Editing a nanobody against a DUF3037 domain-containing protein

The target was a DUF3037 domain-containing protein: MQEKNLYEYAIIRLLPNVEREEFLNVGLILFCKHKKFIKVAFEVDENRLKAFATIDVDFIKRNLLAFQQIANADKDAGLVATFDLPSRFRWLTAMRSSMIQTSRPHPGMCADLEKTFDRIYAQLVSQMEE

The starting nanobody, numbered sequentially rather than by an antibody scheme: QVQLVESVGGLVQPGDSLRLSCAASGPTFSFVDMAWFRQVPGKEREFVSHIGLLDLTYYADSVEGRFTISRDSAKRTVYLQMNTLAPEDTAAYYCAASSMFGLNNPRAEYYKSWGQGTLVTVSS

A model of the two together, with the target as the first chain:
């Protein structure tokens, strides 16, 4: 029998002006405690973003990097990056006053975490080519 | 779609250095990860190097310490500096780009755009 893994994912959101509560979906985070798995990837439609708000590309990149570094426990990413993996995931998905936020976490079961990440990313984040 | 054009490779001696460049055209360079892959005939493409968010770099174990990836955003160009070349480095080298960025473990299927490849031969 194929082993199943309990995972949680959340959609990563970019809010250029947090007070307006308007957002674009820009990525995915997926977490599995038992496999010590966390994966983050981003995709930003620059044309939609520019039509949506006046943007500072470097500032957005710094915020996305900070999110990724905390998820991956990068030693240069400050105090939260030193927390254990479940605590980092809970912190990242609970943020509500940052330019980078998430949907609520969504649980699931899977045999292959990488393939599941790719499937969910393709469904919910990927930009369709025109 | 992003178009990628690699520089001309070459034939070199063991221990030599060679620098490849890859010019990108199109509007997508701001939120794009860039990578180099290589392929020996009869084998799958092998990851070589990746440059991502805020120019963070990653290397395959086989090239770490010898190869350096870099990027010049103003020129829309990515570079691969290859030092201390050995016959094992002989391959077709491909530049690749992905709108999916922030990856720690990039795989070839994540890259939507590819150059045509350029041959690097290190004599034995």
């Amino acid at each position: 029998m194929q082993e199943k893994n309990l995972y949680e994912y959340a959609i990563i959101r970019l809010l250029p002006n947090v007070e307006r509560e308007e957002f674009l979906n820009v990525g995915l985070i997926l977490f599995c405690k038992h496999k010590k798995f966390i994966k983050v990837a981003f995709e930003v439609d620059e044309n939609r973003l520019k039509a949506f708000a006046t943007i500072d590309v470097d500032f957005i990149k710094r915020n996305l990097l900070a999110f990724q570094q905390i998820a991956n426990a990068d030693k240069d990413a400050g105090l939260v990056a030193t927390f254990d993996l479940p605590s980092r995931f809970r912190w990242l998905t609970a943020m509500r006053s940052s330019m980078i936020q998430t949907s609520r976490p969504h649980p699931g079961m899977c045999a292959d975490l990488e393939k599941t990440f790719d499937r969910i990313y393709a469904q919910l984040v990927s930009q369709m080519e025109e | 779609q992003v178009q990628l054009v690699e520089s001309v490779g070459g034939l070199v001696q063991p221990g030599d250095s060679l620098r490849l460049s890859c010019a990108a055209s199109g509007p997508t360079f701001s939120f794009v990860d860039m990578a180099w892959f290589r392929q020996v005939p009869g084998k799958e493409r092998e990851f070589v190097s990746h440059i991502g968010l805020l120019d963070l770099t990653y290397y395959a174990d086989s090239v770490e310490g010898r190869f350096t990836i870099s990027r010049d955003s103003a020129k829309r160009t990515v570079y691969l500096q290859m030092n201390t070349l050995a016959p094992e480095d002989t391959a077709a080298y491909y530049c690749a780009a992905s709108s999916m960025f922030g990856l720690n473990n990039p795989r070839a299927e994540y890259y939507k755009s590819w150059g045509q490849g350029t041959l690097v031969t290190v004599s034995s």

Every structure and change in binding described here was predicted by computation, and none was measured.

The first variant carried R107P in the binder's CDR3, and predicted binding was far weaker than for the starting design. Arg107 had formed salt bridges with the target's Glu114 and Asp118, despite lying near the like charge of Lys39. With proline, the nanobody could not be placed reliably on the target. Proline removes the charge and restricts the backbone, and either could have mattered. The starting sequence remained the working design.

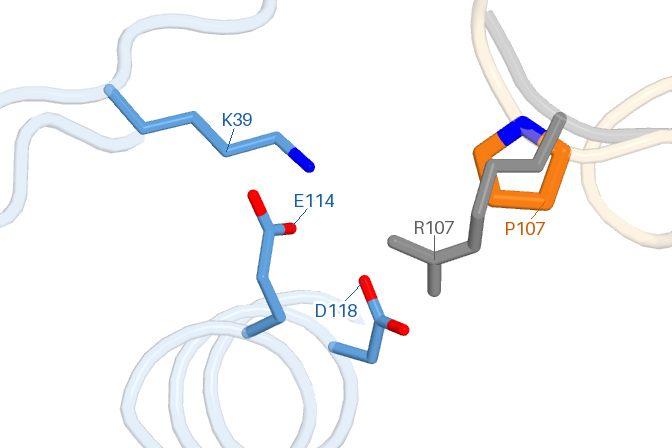
R107P overlaid on the earlier pose, with the old side chain in gray, the new one in orange, and target residues Lys39, Glu114 and Asp118 in blue. Each close-up shows one of several predicted models, with close polar atoms joined by dashes; the text follows the consensus of the predictions, so the two can differ.

F101I, also in CDR3, was predicted to stabilize the complex. Phe101 had made a backbone-to-backbone hydrogen bond with Phe42, in a target strand, and packed against Phe42, Glu43, Val44 and Leu64. Isoleucine kept the hydrogen bond but packed only on Phe42. Elsewhere, the binder's Leu53 reached target Phe42 and its Leu56 reached target Leu65, while its Arg107 lost the salt bridge to Glu114. A smaller, beta-branched side chain may have suited the strand-like pairing and let CDR2 settle closer. This variant became the working design.

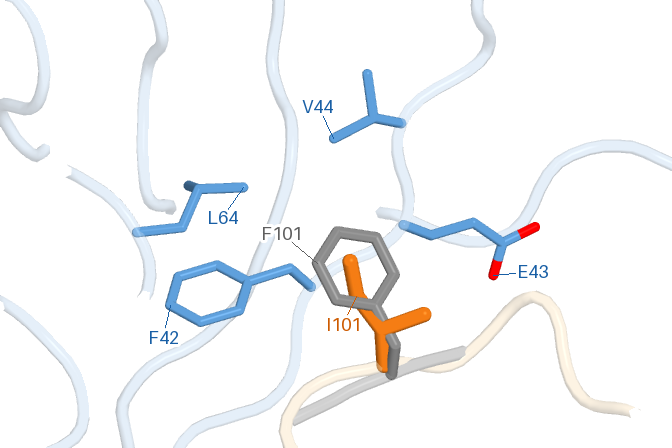
F101I with the target's Phe42, Glu43, Val44 and Leu64.

The CDR2 edit L56V was predicted to be tolerated, with essentially no change in binding. Valine rested against the target's helical Leu65 just as leucine had, suggesting that either aliphatic side chain could supply this contact. The working design kept Leu56.

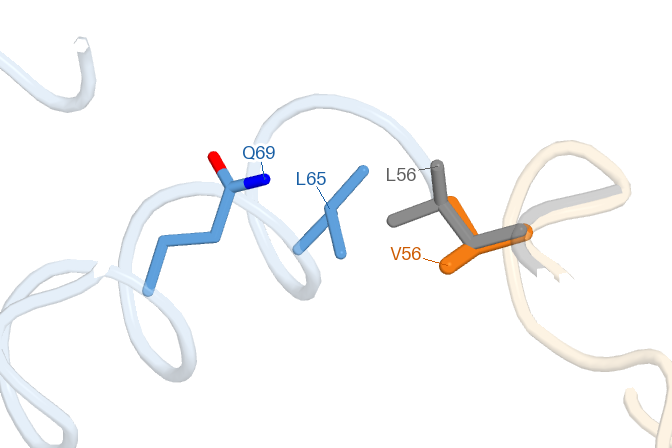
L56V with the target's Leu65 and Gln69.

Back in CDR3, M100I was predicted to be severely damaging. Met100 had lain against the target's Ala41, Phe117 and Tyr121, a largely nonpolar patch spanning a strand and a helix. The variant had no dependable binding geometry. Methionine is long and flexible, whereas isoleucine branches next to the backbone and may have been unable to reach the same way. Met100 stayed.

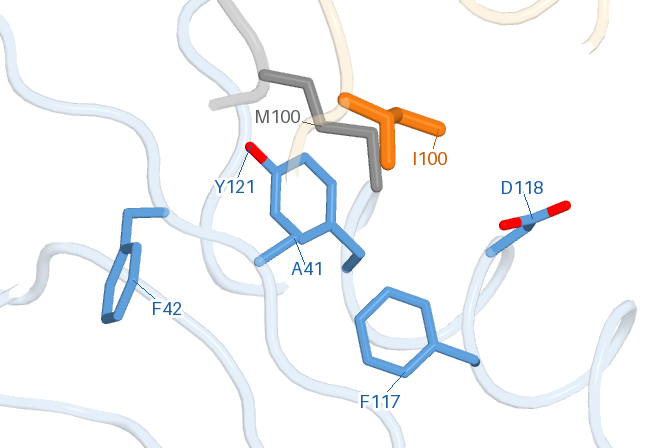
M100I on the earlier pose, with target residues including Ala41, Phe117 and Tyr121.

With S99E, one position earlier in the loop, predicted binding was much weaker. The small Ser99 had sat against the target's Glu43, and no convincing complex emerged once it was replaced. Glutamate would bring extra bulk and a negative charge beside an acidic residue, so crowding and repulsion are plausible causes. The edit was dropped.

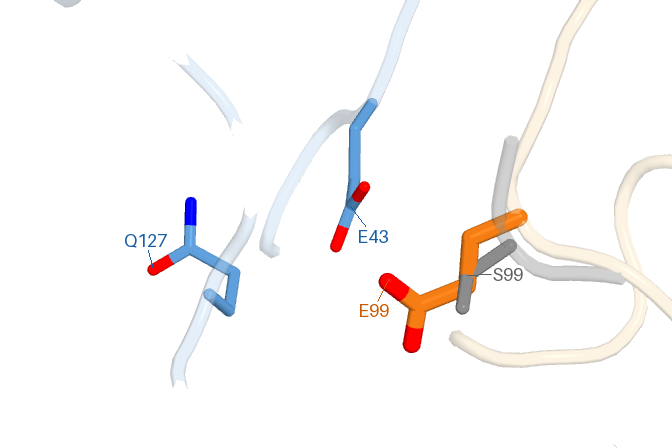
S99E on the earlier pose, with the target's Glu43 and Gln127.

The CDR3 edit I101L was predicted to destabilize the complex greatly. Ile101 had packed on target Phe42 and hydrogen-bonded to its backbone, but with leucine the binder's position was uncertain. The two side chains are isomers, which points to shape rather than hydrophobicity. Beta-branching could not be a strict requirement, however, since phenylalanine had also supported the pairing. Ile101 was retained.

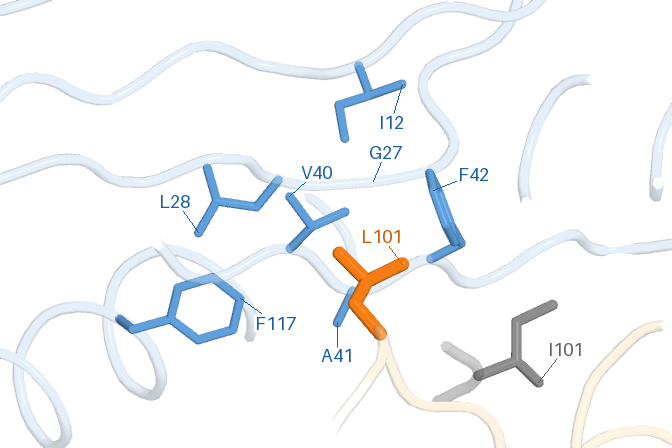
I101L on the earlier pose, with target residues including Val40, Ala41, Phe42 and Phe117.

A variant combining F31N in CDR1 with L53I in CDR2 was far inferior by the score. Phe31 had nestled among the target's Val44, Glu46, Leu49, Val57, Ile60 and Lys61, and Leu53 had touched target Phe42, Lys61, Leu64 and Leu65. The new complex was too uncertain to interpret. A small polar asparagine seems a poor match for a mostly hydrophobic site, but the altered branching at position 53 could also have contributed. Neither edit was kept.

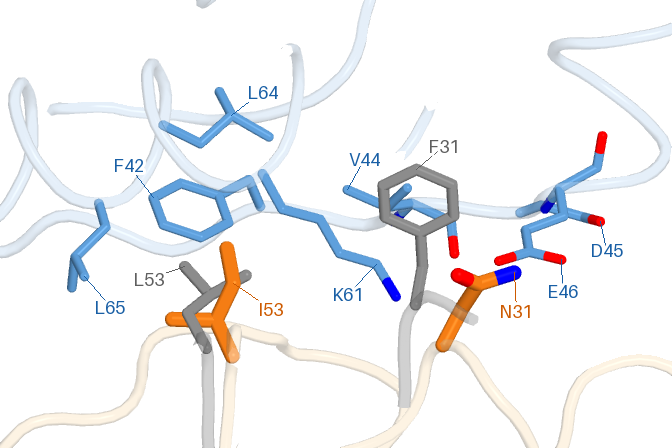
F31N and L53I with target residues including Phe42, Val44, Glu46, Lys61, Leu64 and Leu65.

Together, the CDR3 edits M100Y and G102N were predicted to diminish binding sharply. Met100 had covered the target's Ala41, Phe117 and Tyr121, while the backbone of Gly102 had hydrogen-bonded to target Gln68. The model found no settled arrangement for this variant. A rigid ring may not have fitted where methionine did, or asparagine may have reshaped the loop, and the two effects could not be separated. The working design was unchanged.

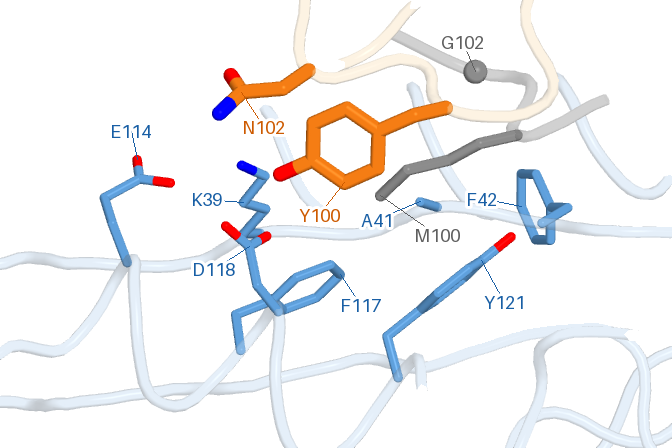
M100Y and G102N on the earlier pose, with target residues including Lys39, Ala41, Phe117 and Tyr121.

Another CDR3 pair, G102L and E109R, was predicted to boost binding. Position 102 gave up its backbone hydrogen bond to target Gln68, and the new leucine packed on Lys39 and Ala41 of the target strand. Glu109 had made no consistent contact, whereas Arg109 formed a salt bridge with target Asp118. The binder's Leu103 also came to rest on target Gln68 and Asn72, although its Leu53 lost Phe42 and its Leu56 drew back from Leu65. Added nonpolar packing and a better charge match to an acidic helix could each have helped, so neither edit could take the credit alone. Both entered the working design alongside F101I.

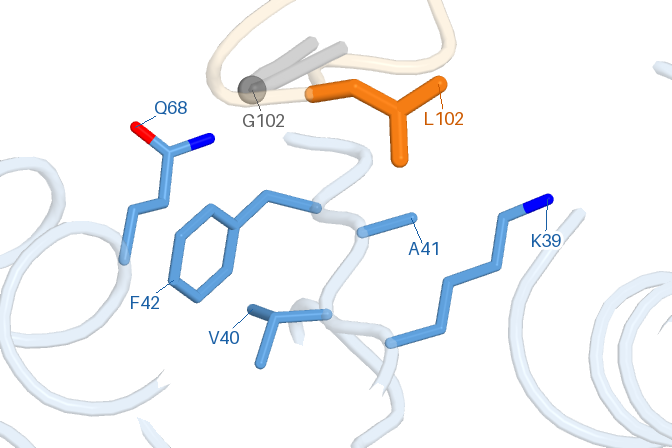
G102L with the target's Lys39, Val40, Ala41, Phe42 and Gln68.

In CDR1, F31A made predicted binding far weaker than that of the new working design. The ring of Phe31 had contacted the target's Val44, Glu46, Val57, Ile60, Lys61 and Leu64, and without it the nanobody had no well-defined placement. A methyl group probably left too much of this site unfilled. Phe31 was kept.

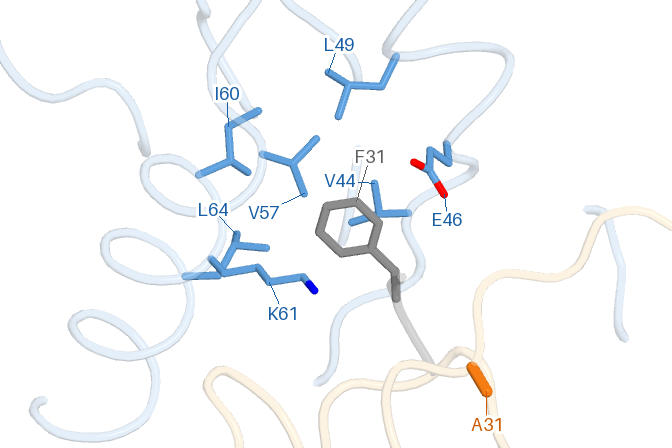
F31A on the earlier pose, with target residues including Val44, Val57, Ile60 and Leu64.

The CDR3 combination of L103V and Y110F was predicted to be highly damaging. Leu103 had leaned on target Gln68 and Asn72, and Tyr110 had both packed against and hydrogen-bonded to target Lys39 and Asp118. No trustworthy contacts could be read from the variant. Valine has a shorter reach and phenylalanine lacks the hydrogen-bonding hydroxyl, so either loss might have been responsible. Both edits were discarded.

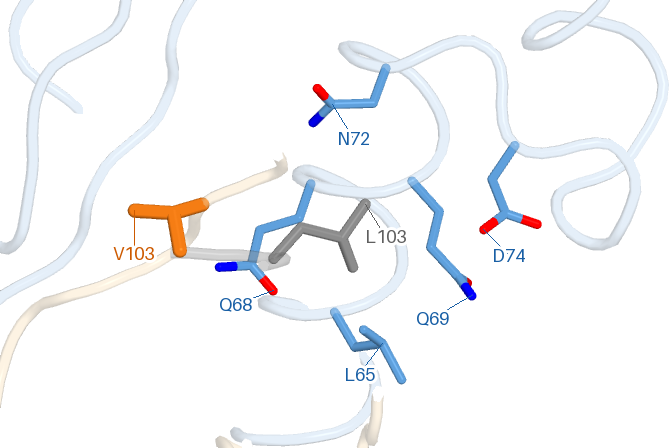
L103V on the earlier pose, with target residues including Gln68 and Asn72.

F31Y, in CDR1, was predicted to destabilize the complex severely. Tyrosine preserved the ring that had lain among the target's Val44, Val57, Ile60 and Leu64, yet no clear binding mode resulted. The site may have had neither room nor a polar partner for the hydroxyl. Taken with the alanine result, this suggested a need for a side chain both large and nonpolar, and Phe31 again stayed.

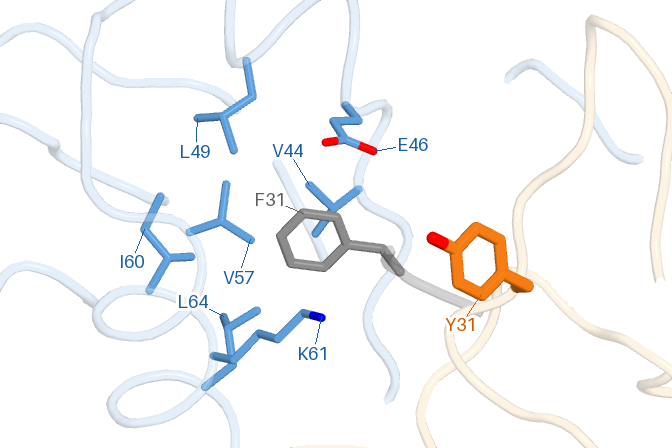
F31Y on the earlier pose, with target residues including Val44, Leu49, Val57 and Ile60.

The variant with I101T in CDR3 was greatly inferior by the score. Threonine nevertheless kept the backbone hydrogen bond and the packing with target Phe42, while the binder's neighboring Met100 lost contact with target Phe117. Placing a hydroxyl where isoleucine offered hydrocarbon may have been costly, but the contacts alone did not explain so large a drop. The edit was not adopted.

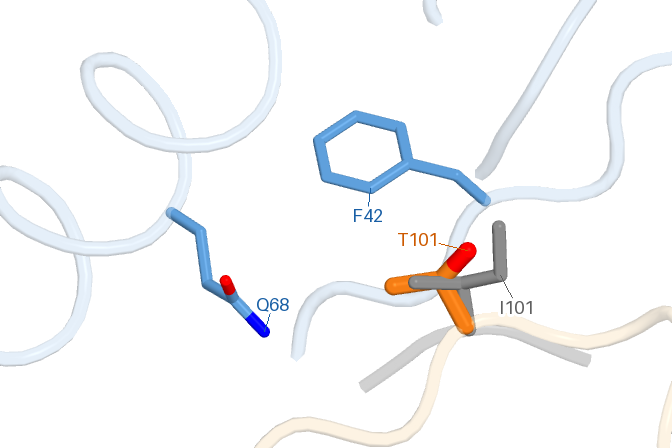
I101T with the target's Phe42 and Gln68.

When L56R in CDR2 was paired with Y110F in CDR3, predicted binding was much weaker. Leu56 had only grazed the target's Leu65 and Gln69, whereas Tyr110 had hydrogen-bonded to target Lys39 and Asp118. How the variant would sit on the target was unresolved. Two poor variants now shared Y110F, casting suspicion on the missing hydroxyl, but that edit was never tested alone and arginine may have done its own harm. Neither was carried forward.

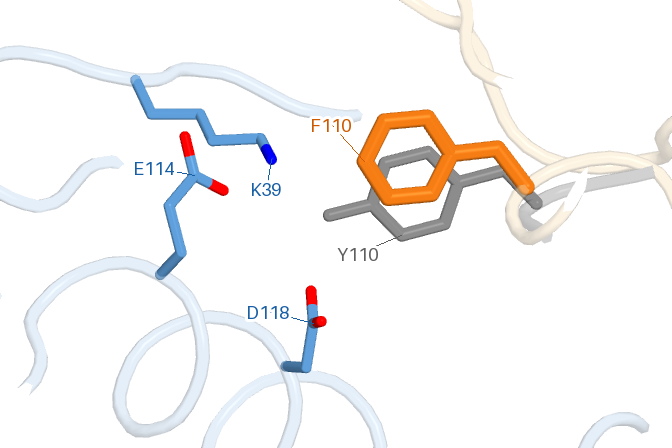
Y110F on the earlier pose, with the target's Lys39, Glu114 and Asp118.

The CDR3 edit I101V was predicted to diminish binding steeply. Isoleucine had paired with and packed on target Phe42, while valine yielded no reliable complex. Valine keeps the beta-branch and is just one carbon smaller, so branching alone was evidently insufficient and a precise fit may have been needed. Ile101 remained.

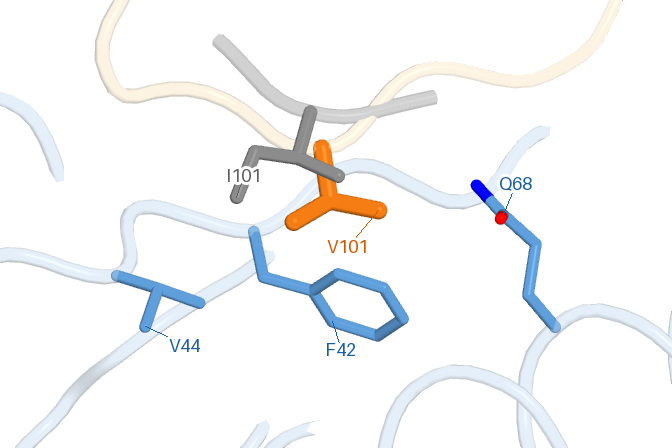
I101V with the target's Phe42, Val44 and Gln68.

The best design overall carried F101I, G102L and E109R, with a confidently modelled interface and far stronger predicted binding than the start: QVQLVESVGGLVQPGDSLRLSCAASGPTFSFVDMAWFRQVPGKEREFVSHIGLLDLTYYADSVEGRFTISRDSAKRTVYLQMNTLAPEDTAAYYCAASSMILLNNPRARYYKSWGQGTLVTVSS

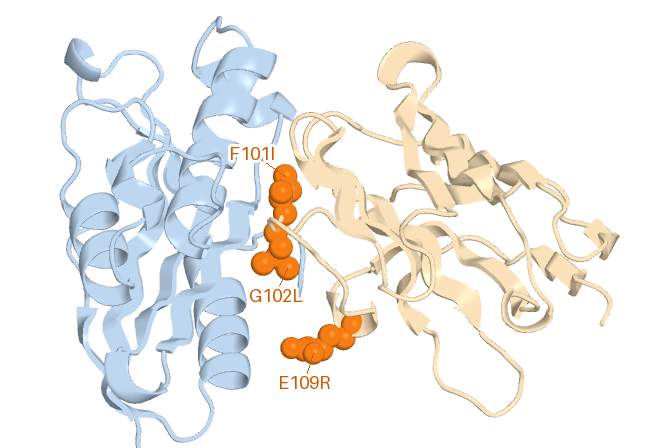
The final complex, with the target in pale blue, the binder in pale orange, and the side chains from F101I, G102L and E109R as orange spheres.

Against this target, the predictions favored a CDR3 that paired its backbone with the strand at Phe42 and surrounded that pairing with well-fitted nonpolar side chains. On the binder, that meant isoleucine at 101, flexible methionine at 100, and a small, uncharged serine at 99 facing target Glu43. Leu102 against the strand and Arg109 opposite target Asp118 were favored as a pair. Leu103 and the hydrogen-bonding Tyr110 appeared worth keeping, though only double edits tested them.

Outside CDR3, the predictions favored the binder's Phe31 in the hydrophobic site around target Val44, Val57 and Ile60. The binder's Ser30 supplied hydrogen bonds and its Leu53 and Leu54 covered the target helix near Lys61 and Leu65, but none of these was edited alone. Position 56 accepted valine as well as leucine. The changes to avoid, by these predictions, were proline at 107, glutamate at 99, isoleucine at 100, a small or polar residue at 31, and even close relatives of isoleucine at 101.